Researcher: The target is the transcription elongation factor NusA from Actinomycetota, possibly one domain of it: MTSFRDPAYRDSIGSDRAFFSALFARRIPEVANGAIRVVDAVRDPGLYAKVAVAATVGGINAASTCIGQRGVRVHEVEALIPGERISVVNYDSDPAQYVVNALAVEIESADVVSTASRDIRVIVSVHNFATAIGRDARNVRLASDLTGWRIAICTARCTARRHIHPRFDSAAGVSVWETSTLSGRAARSSL
The starting design is a 64-residue minibinder: SDEESVKMYTELFDLIDKFLGVNGEKIGVKELRKRFKDIAEKYNAKGWEKEFDKNLKQARKLQQ

The predicted pose of the binder on its target:
């Protein structure tokens, strides 16, 4: 594991939310003046990050504003952390919509399966299934970590009662299952 | 706290900009290390030596 923080330093330095709040403020005036707030952030350092933003005032699309025309603003932020790509998404108080935003792919539907276990089921097209999961399950894992919900990704033809893959790390759960395209692998989460 | 962490990161990024020469003022590596240490101690951030080395390497990439 190549984390640039040890546990004691991380406790003193603060969260990924705090890091990206300060980082975005350097290039995005609306973050600097508080019109847009970084709600939460997750990352695989040096590889990929998902950053959830929300407007504190009306008339602003928070994610679009942070991305900028042709991505110019988010690219300027990425230049401050070379090698790491940033997915900027809108926070939403509706958990299903927030998960849809965090996955950042075309979604057919999303439903809360259980509030108690924080499970959301997402239906995607067959063509979007691999993209929704991402390489090494990175997309769905980061989306789950960002939102705090276990995410089951299915296609419309799925007949399984529950689509859950074990998480590979962290306390927040990521669950992925596709029975209509099952290749015989039952992935196990690790902590 | 999270609010204190934002302040600390803001100060660190301001410091890195001075090392890179943004806004015309530029400091050397010895001054950078001294101020980085001062900021880390102000916010009780342990293990700052390793973080300094990582940030210096990254800052040098930004000078390209």
């Amino acid at each position: 594991m190549t984390s640039f923080r040890d546990p004691a330093y991380r406790d003193s330095i603060g969260s990924d939310r705090a890091f990206f709040s300060a980082l975005f403020a350097r290039r995005i005036p609306e973050v600097a003046n508080g019109a847009i707030r970084v709600v939460d952030a997750v990352r695989d350092p040096g590889l990929y990050a998902k950053v959830a933003v929300a407007a504190t005032v009306g008339g602003i699309n928070a994610a679009s504003t942070c991305i900028g025309q042709r991505g110019v603003r988010v690219h300027e932020v990425e230049a401050l952390i070379p090698g790491e790509r940033i997915s900027v998404v809108n926070y939403d108080s509706d958990p299903a919509q927030y998960v849809v935003n965090a996955l950042a792919v075309e979604i057919e539907s999303a439903d809360v399966v259980s509030t108690a276990s924080r499970d959301i089921r997402v239906i995607v097209s067959v063509h979007n299934f691999a993209t929704a999961i991402g390489r090494d399950a990175r997309n769905v894992r980061l989306a789950s970590d960002l939102t705090g919900w276990r995410i089951a990704i299915c296609t419309a033809r799925c007949t399984a009662r529950r689509h859950i893959h074990p998480r590979f790390d962290s306390a927040a759960g990521v669950s992925v299952w596709e029975t209509s395209t099952l290749s015989g692998r039952a992935a196990r989460s690790s902590l | 706290s999270d609010e204190e962490s934002v302040k600390m990161y803001t100060e660190l990024f301001d410091l890195i900009d001075k090392f890179l020469g943004v806004n015309g003022e530029k400091i050397g590596v010895k001054e950078l290390r001294k101020r980085f240490k001062d900021i880390a101690e102000k916010y009780n951030a342990k293990g700052w030596e390793k973080e300094f080395d990582k940030n210096l390497k990254q800052a040098r990439k930004l000078q390209q």
Where do they meet?

Modeller: The target offers a helical surface including Ala18, Phe19, Ala22, Leu23 and Arg26, a loop from Asp11 to Ser15, and a patch around Leu80 and Pro82. The binder's first helix makes most of the contacts. Every structure and every change in binding here is computed, not measured. Each variant is compared with the parent, the best design so far.

Researcher: What do F13V and L62Y do together?

Modeller: They are predicted to impair binding severely. In the parent, binder Phe13 lies against target Phe19, Ala22, Leu23 and Arg26, while binder Leu62 meets target Leu80 and Pro82. One side chain shrinks and the other grows, and the variant cannot be placed reliably. Either mutation could be responsible.

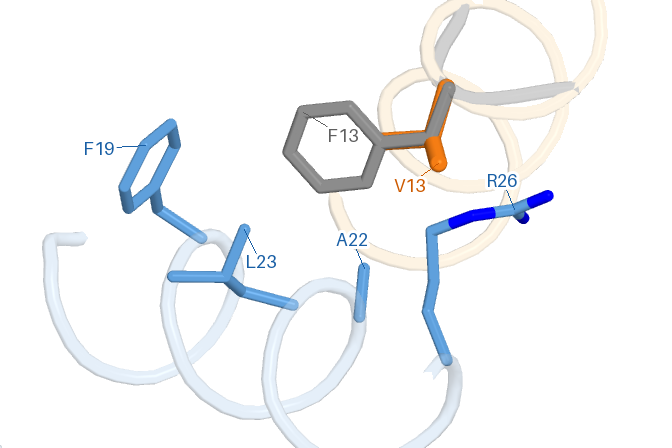
F13V overlaid on the parent's pose by target Phe19, Ala22, Leu23 and Arg26, with the old side chain gray, the new one orange and target residues blue. The close-ups each come from a single predicted structure, whose polar contacts are dashed; the description keeps to bonds found in a majority of the models.

Researcher: And V6G?

Modeller: It is predicted to be very damaging, leaving no dependable pose. Binder Val6, in the first helix, rests on target Ala18. Glycine removes that nonpolar contact and may also loosen the helix.

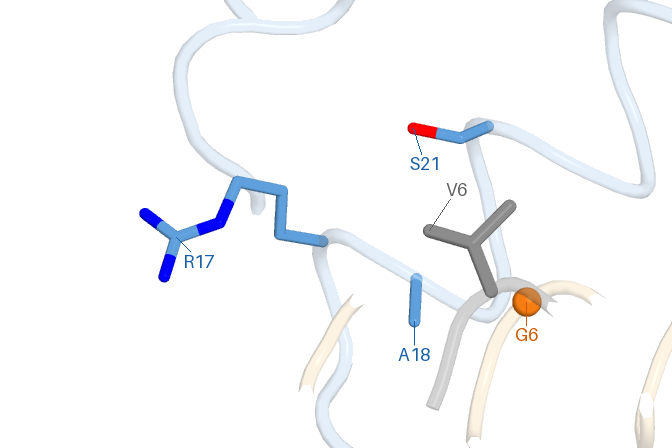
V6G with target Arg17, Ala18 and Ser21.

Researcher: How about D2K with A45V?

Modeller: This pair is predicted to impair binding greatly, and its placement is uncertain. Binder Asp2 hydrogen-bonds to target Ser15 and forms a salt bridge with Arg17, which lysine could repel. But the binder's loop residue Ala45, against target Tyr9 and Ile13, changes too, so this variant cannot separate the causes.

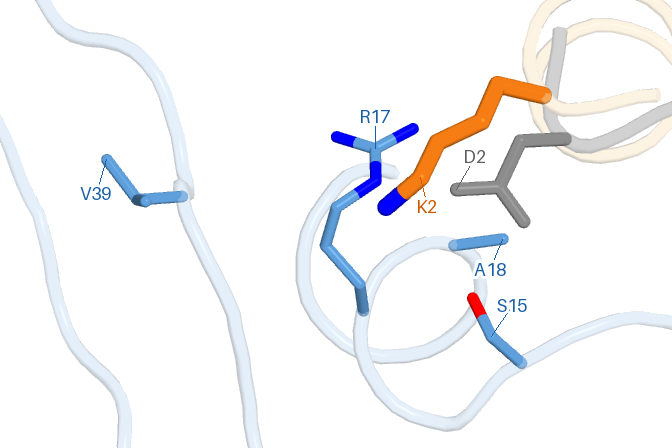
D2K overlaid on the parent's pose near target Ser15, Arg17 and Ala18.

Researcher: What happens with D17W?

Modeller: It is predicted to be highly damaging. Binder Asp17, on the first helix, forms a salt bridge with target Arg26. Tryptophan replaces that charge with a bulky ring, and no convincing complex emerges.

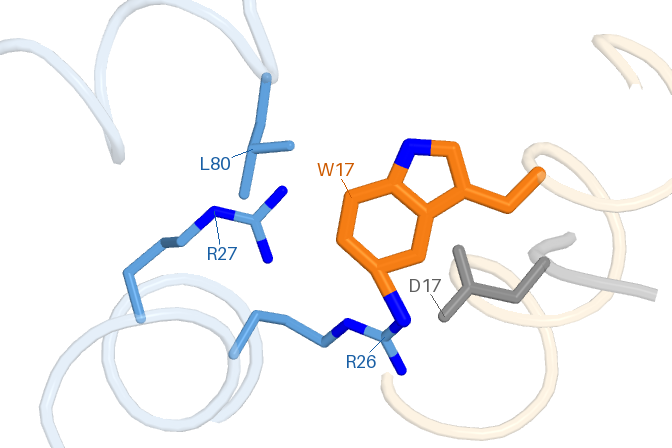
D17W with target Arg26, Arg27 and Leu80.

Researcher: And D17N?

Modeller: That too is predicted to impair binding severely, with no reliable pose. Asparagine is about the size of aspartate but neutral, so the likely problem in both variants is the lost charge opposite target Arg26.

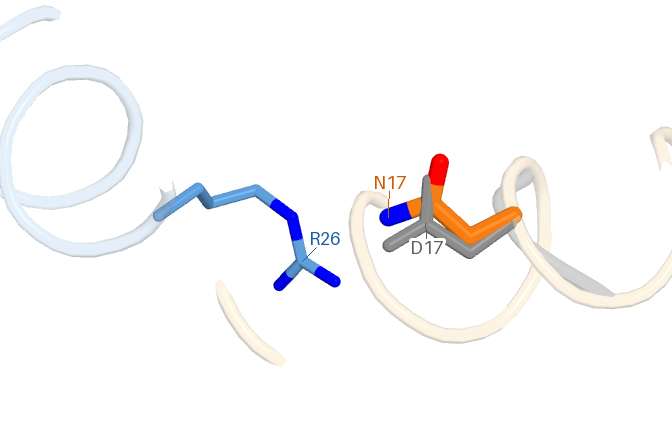
D17N overlaid on the parent's pose beside target Arg26.

Researcher: What about A45V alone?

Modeller: It is predicted to improve binding, and this variant becomes the parent. The binder shifts, and Val45 keeps alanine's contact with target Ile13 but loses the one with Tyr9. Those contacts don't explain the gain. The result does point to D2K as the trouble in the earlier pair.

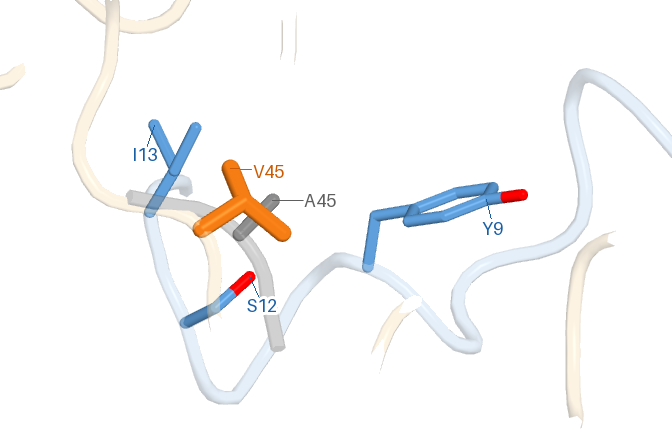
A45V with target Tyr9, Ser12 and Ile13.

Researcher: What does F36W do?

Modeller: It is predicted to be tolerated, with little change, so the parent stays. Binder Phe36, in the second helix, makes no consistent contact with the target. The larger tryptophan reaches target Phe4 and Tyr9, but extra contact brings no evident benefit here.

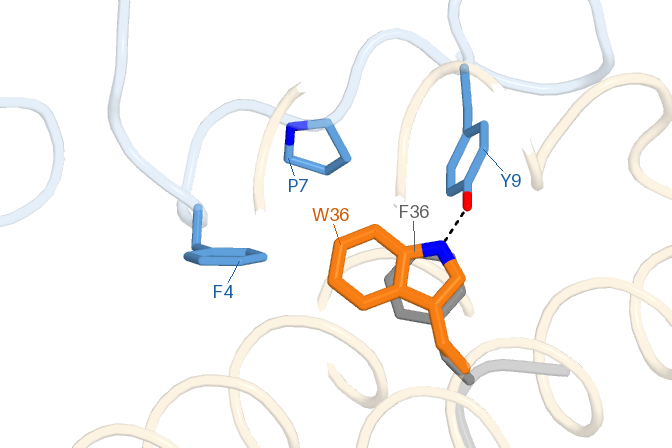
F36W with target Phe4, Pro7 and Tyr9.

Researcher: And F13Y with Y43P?

Modeller: Together they are predicted to be very damaging, and the pose becomes uncertain. Binder Phe13 sits in its largely nonpolar patch, also touching target Arg5 in this parent, and an added hydroxyl may fit poorly there. Binder Tyr43 has no lasting target contact, but proline could disrupt the second helix. Either could account for the result.

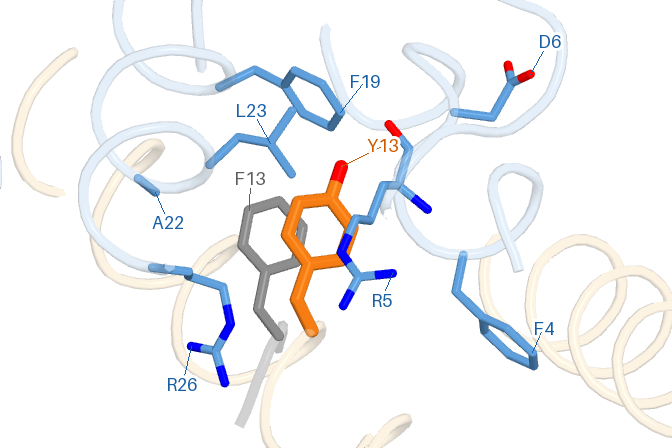
F13Y overlaid on the parent's pose among target residues including Arg5, Phe19, Ala22, Leu23 and Arg26.

Researcher: How does D2E with V45A fare?

Modeller: It is predicted to be advantageous, and both mutations are carried forward. Binder Glu2 keeps the hydrogen bond to target Ser15 and the salt bridge with Arg17, and its longer chain also lies against that arginine. Binder Ala45, like valine, touches target Ile13. As the pose shifts, the binder's third helix gains contacts: Glu51 with target Ile13, Gln58 with Ile81 and Lys61 with Pro82. Since V45A restores the original residue, D2E alone accounts for the predicted gain over the starting design.

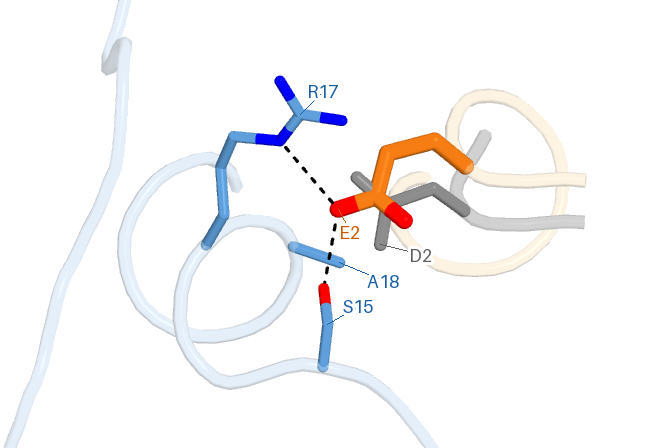
D2E with target Ser15, Arg17 and Ala18.

Researcher: What about E2M with L12A?

Modeller: These are predicted to impair binding greatly. Binder Met2 rests on target Arg17 and Ala18 but lacks glutamate's hydrogen bond and salt bridge. Binder Leu12 only grazes target Ile13, whereas Ala12 meets target Phe4 in a shifted pose. Binder Val6 loses target Ser21, binder Glu51 loses target Ile13, and binder Tyr9 loses its hydrogen bond to the backbone of target Gly14. The missing charge is a plausible cause, though L12A may contribute.

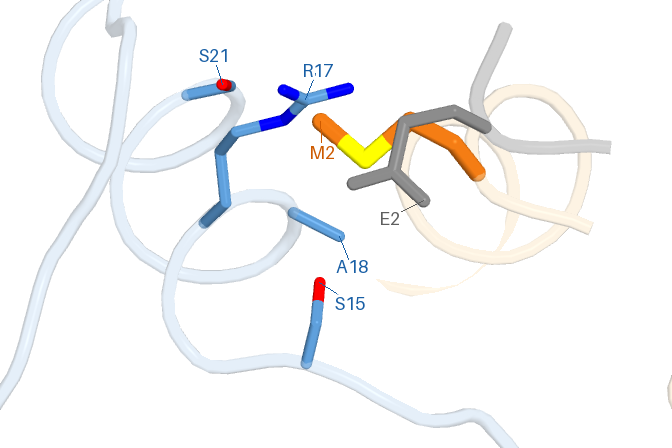
E2M with target Ser15, Arg17, Ala18 and Ser21.

Researcher: And N44K with G47N?

Modeller: The pair is predicted to improve binding and joins the parent. Both lie in a binder loop. Position 44 has no persistent target contact before or after, and position 47 still just brushes target Ile13. Nearby, however, binder Lys50 now lies against target Asp11 and forms a salt bridge with it. The altered loop may help position that lysine, but neither mutation can be credited alone.

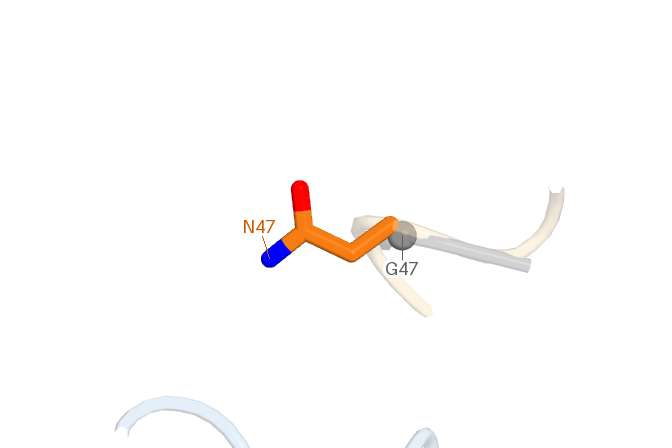
G47N, with no target residue near enough to draw.

Researcher: What does E51V do?

Modeller: It is predicted to be highly damaging. Binder Glu51 touches target Ile13, and valine touches both Ile13 and Tyr9. The pose shifts, bringing binder Ile16 and Asn55 onto target Phe4, but binder Lys50 loses its salt bridge with target Asp11, and binder Lys61 leaves target Pro82. The new packing apparently fails to repay those losses along the third helix.

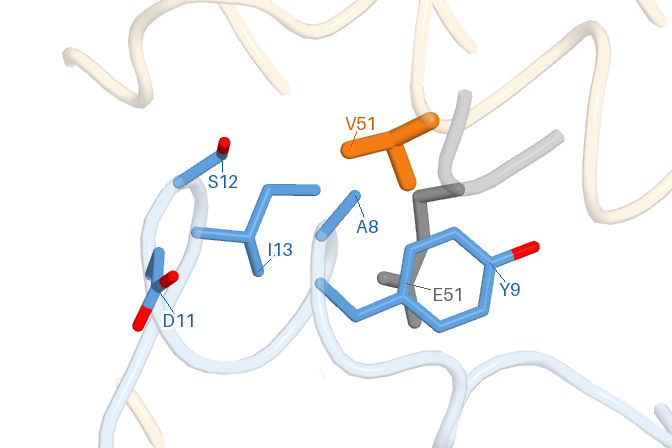
E51V with target Tyr9, Asp11, Ser12 and Ile13.

Researcher: How about F13V with K50F?

Modeller: This combination is predicted to impair binding severely, with no trustworthy placement. It removes both the binder's ring against target Phe19 and its positive charge opposite target Asp11, so the blame cannot be divided.

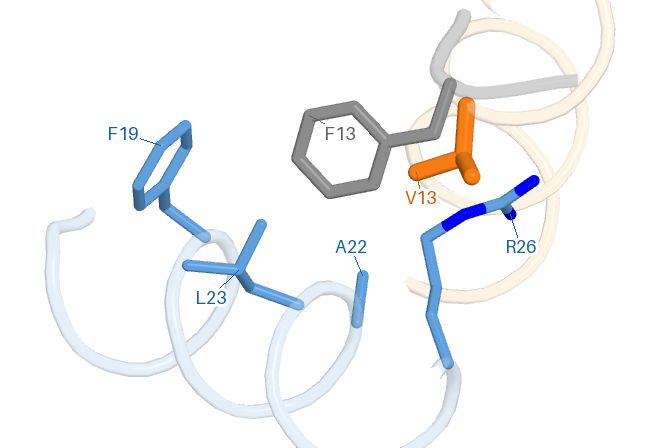
F13V overlaid on the parent's pose by target Phe19, Ala22, Leu23 and Arg26.

Researcher: And F13V alone?

Modeller: By itself it is predicted to be very damaging, again without a reliable pose. Valine is nonpolar but probably too short to span target Phe19, Ala22, Leu23 and Arg26 as phenylalanine does. This could explain both pairs containing F13V, though it does not show their other mutations to be harmless.

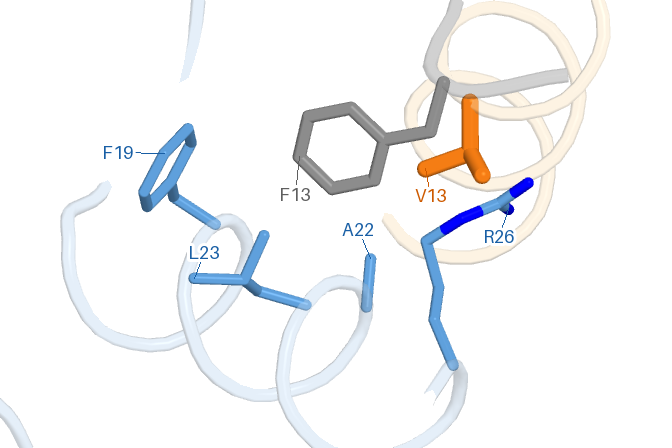
The single mutation F13V overlaid on the parent's pose by target Phe19, Ala22, Leu23 and Arg26.

Researcher: What happens with Y9K?

Modeller: It is predicted to impair binding greatly, and no clear pose remains. Binder Tyr9 lies against target Ile13, Gly14, Ala18 and Phe19 and hydrogen-bonds to the Gly14 backbone. Lysine probably cannot replace that broad ring, and it brings a charge to a nonpolar surface.

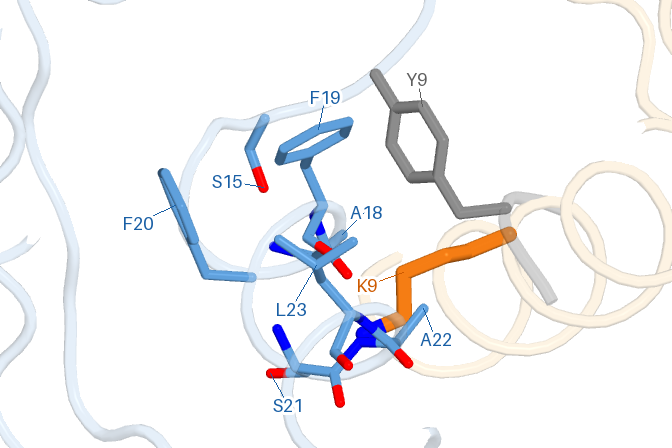
Y9K overlaid on the parent's pose near target Ser15, Ala18, Phe19 and Ala22.

Researcher: And D14Q with K50N?

Modeller: They are predicted to be damaging, though less severely. Binder Asp14 forms a salt bridge with target Arg26, whereas glutamine finds no regular partner. Binder Asn50 trades lysine's packing and salt bridge with target Asp11 for a hydrogen bond. Both charge pairs go at once, so their separate worth is unknown.

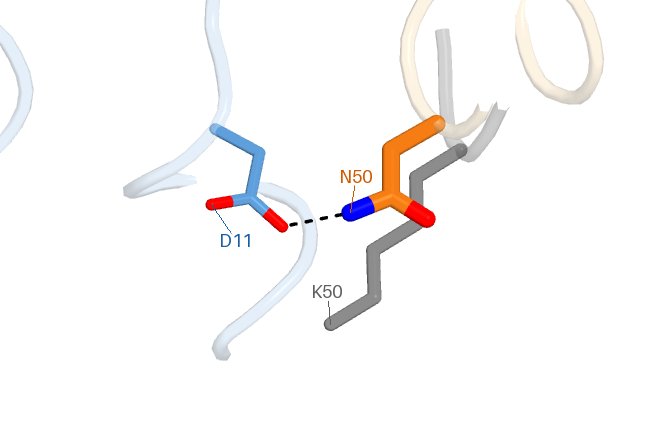
K50N with target Asp11.

Researcher: What about F13W with K46W?

Modeller: That variant is predicted to impair binding severely and cannot be placed with confidence. Tryptophan may be too large for the patch that binder Phe13 covers. Binder Lys46 only skims target Ile13, but a bulky ring in that loop could also interfere.

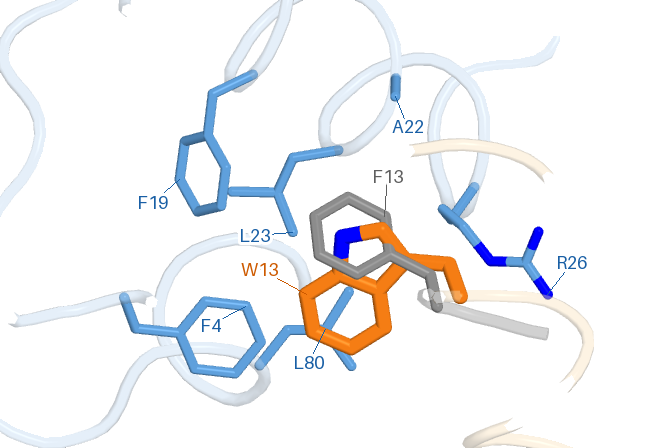
F13W with target Phe4, Phe19, Ala22, Leu23, Arg26 and Leu80.

Researcher: And V6I?

Modeller: It is predicted to be tolerated, with about the same binding, and the parent keeps valine. Either binder side chain rests on target Ala18, Ser21 and Ala22. Taken with V6G, this suggests that a branched nonpolar residue suits the spot, while an extra carbon adds little.

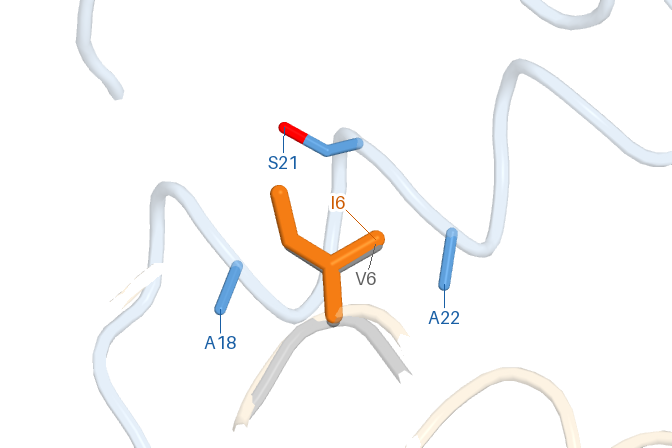
V6I with target Ala18, Ser21 and Ala22.

Researcher: Which design is best overall?

Modeller: The one carrying D2E, N44K and G47N, which has a confidently modelled interface and is predicted to bind far better than the starting design: SEEESVKMYTELFDLIDKFLGVNGEKIGVKELRKRFKDIAEKYKAKNWEKEFDKNLKQARKLQQ

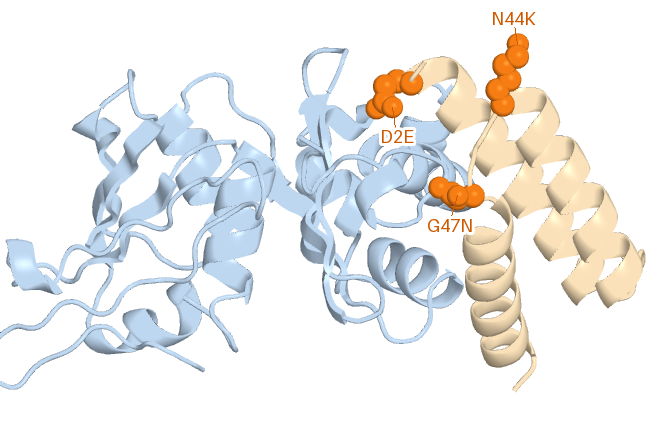
The final complex, with the target pale blue, the binder pale orange and side chains that differ from the start as orange spheres.

Researcher: So what does this target want from a binder?

Modeller: The predictions favor a first helix with valine or isoleucine at 6 over target Ala18, tyrosine at 9 against target Ile13, Gly14 and Phe19, and phenylalanine at 13 across target Phe19, Ala22 and Leu23. Acidic residues flank this core. Binder Asp17 pairs with target Arg26, as does Asp14, though the evidence for Asp14 is weaker. Glutamate is favored at 2, where the final model keeps the hydrogen bond to target Ser15 but not the salt bridge with Arg17.

On the third helix, the favored design has Lys50 paired with target Asp11, Lys54 hydrogen-bonded to that residue's backbone, Glu51 against target Ile13, and Gln58, Lys61 and Leu62 around target Pro82. The predictions argue against stripping the side chain at 6, replacing the rings at 9 or 13, neutralizing 17, reversing the charge at 2, or gaining nonpolar contact at 51 at the expense of the surrounding interface.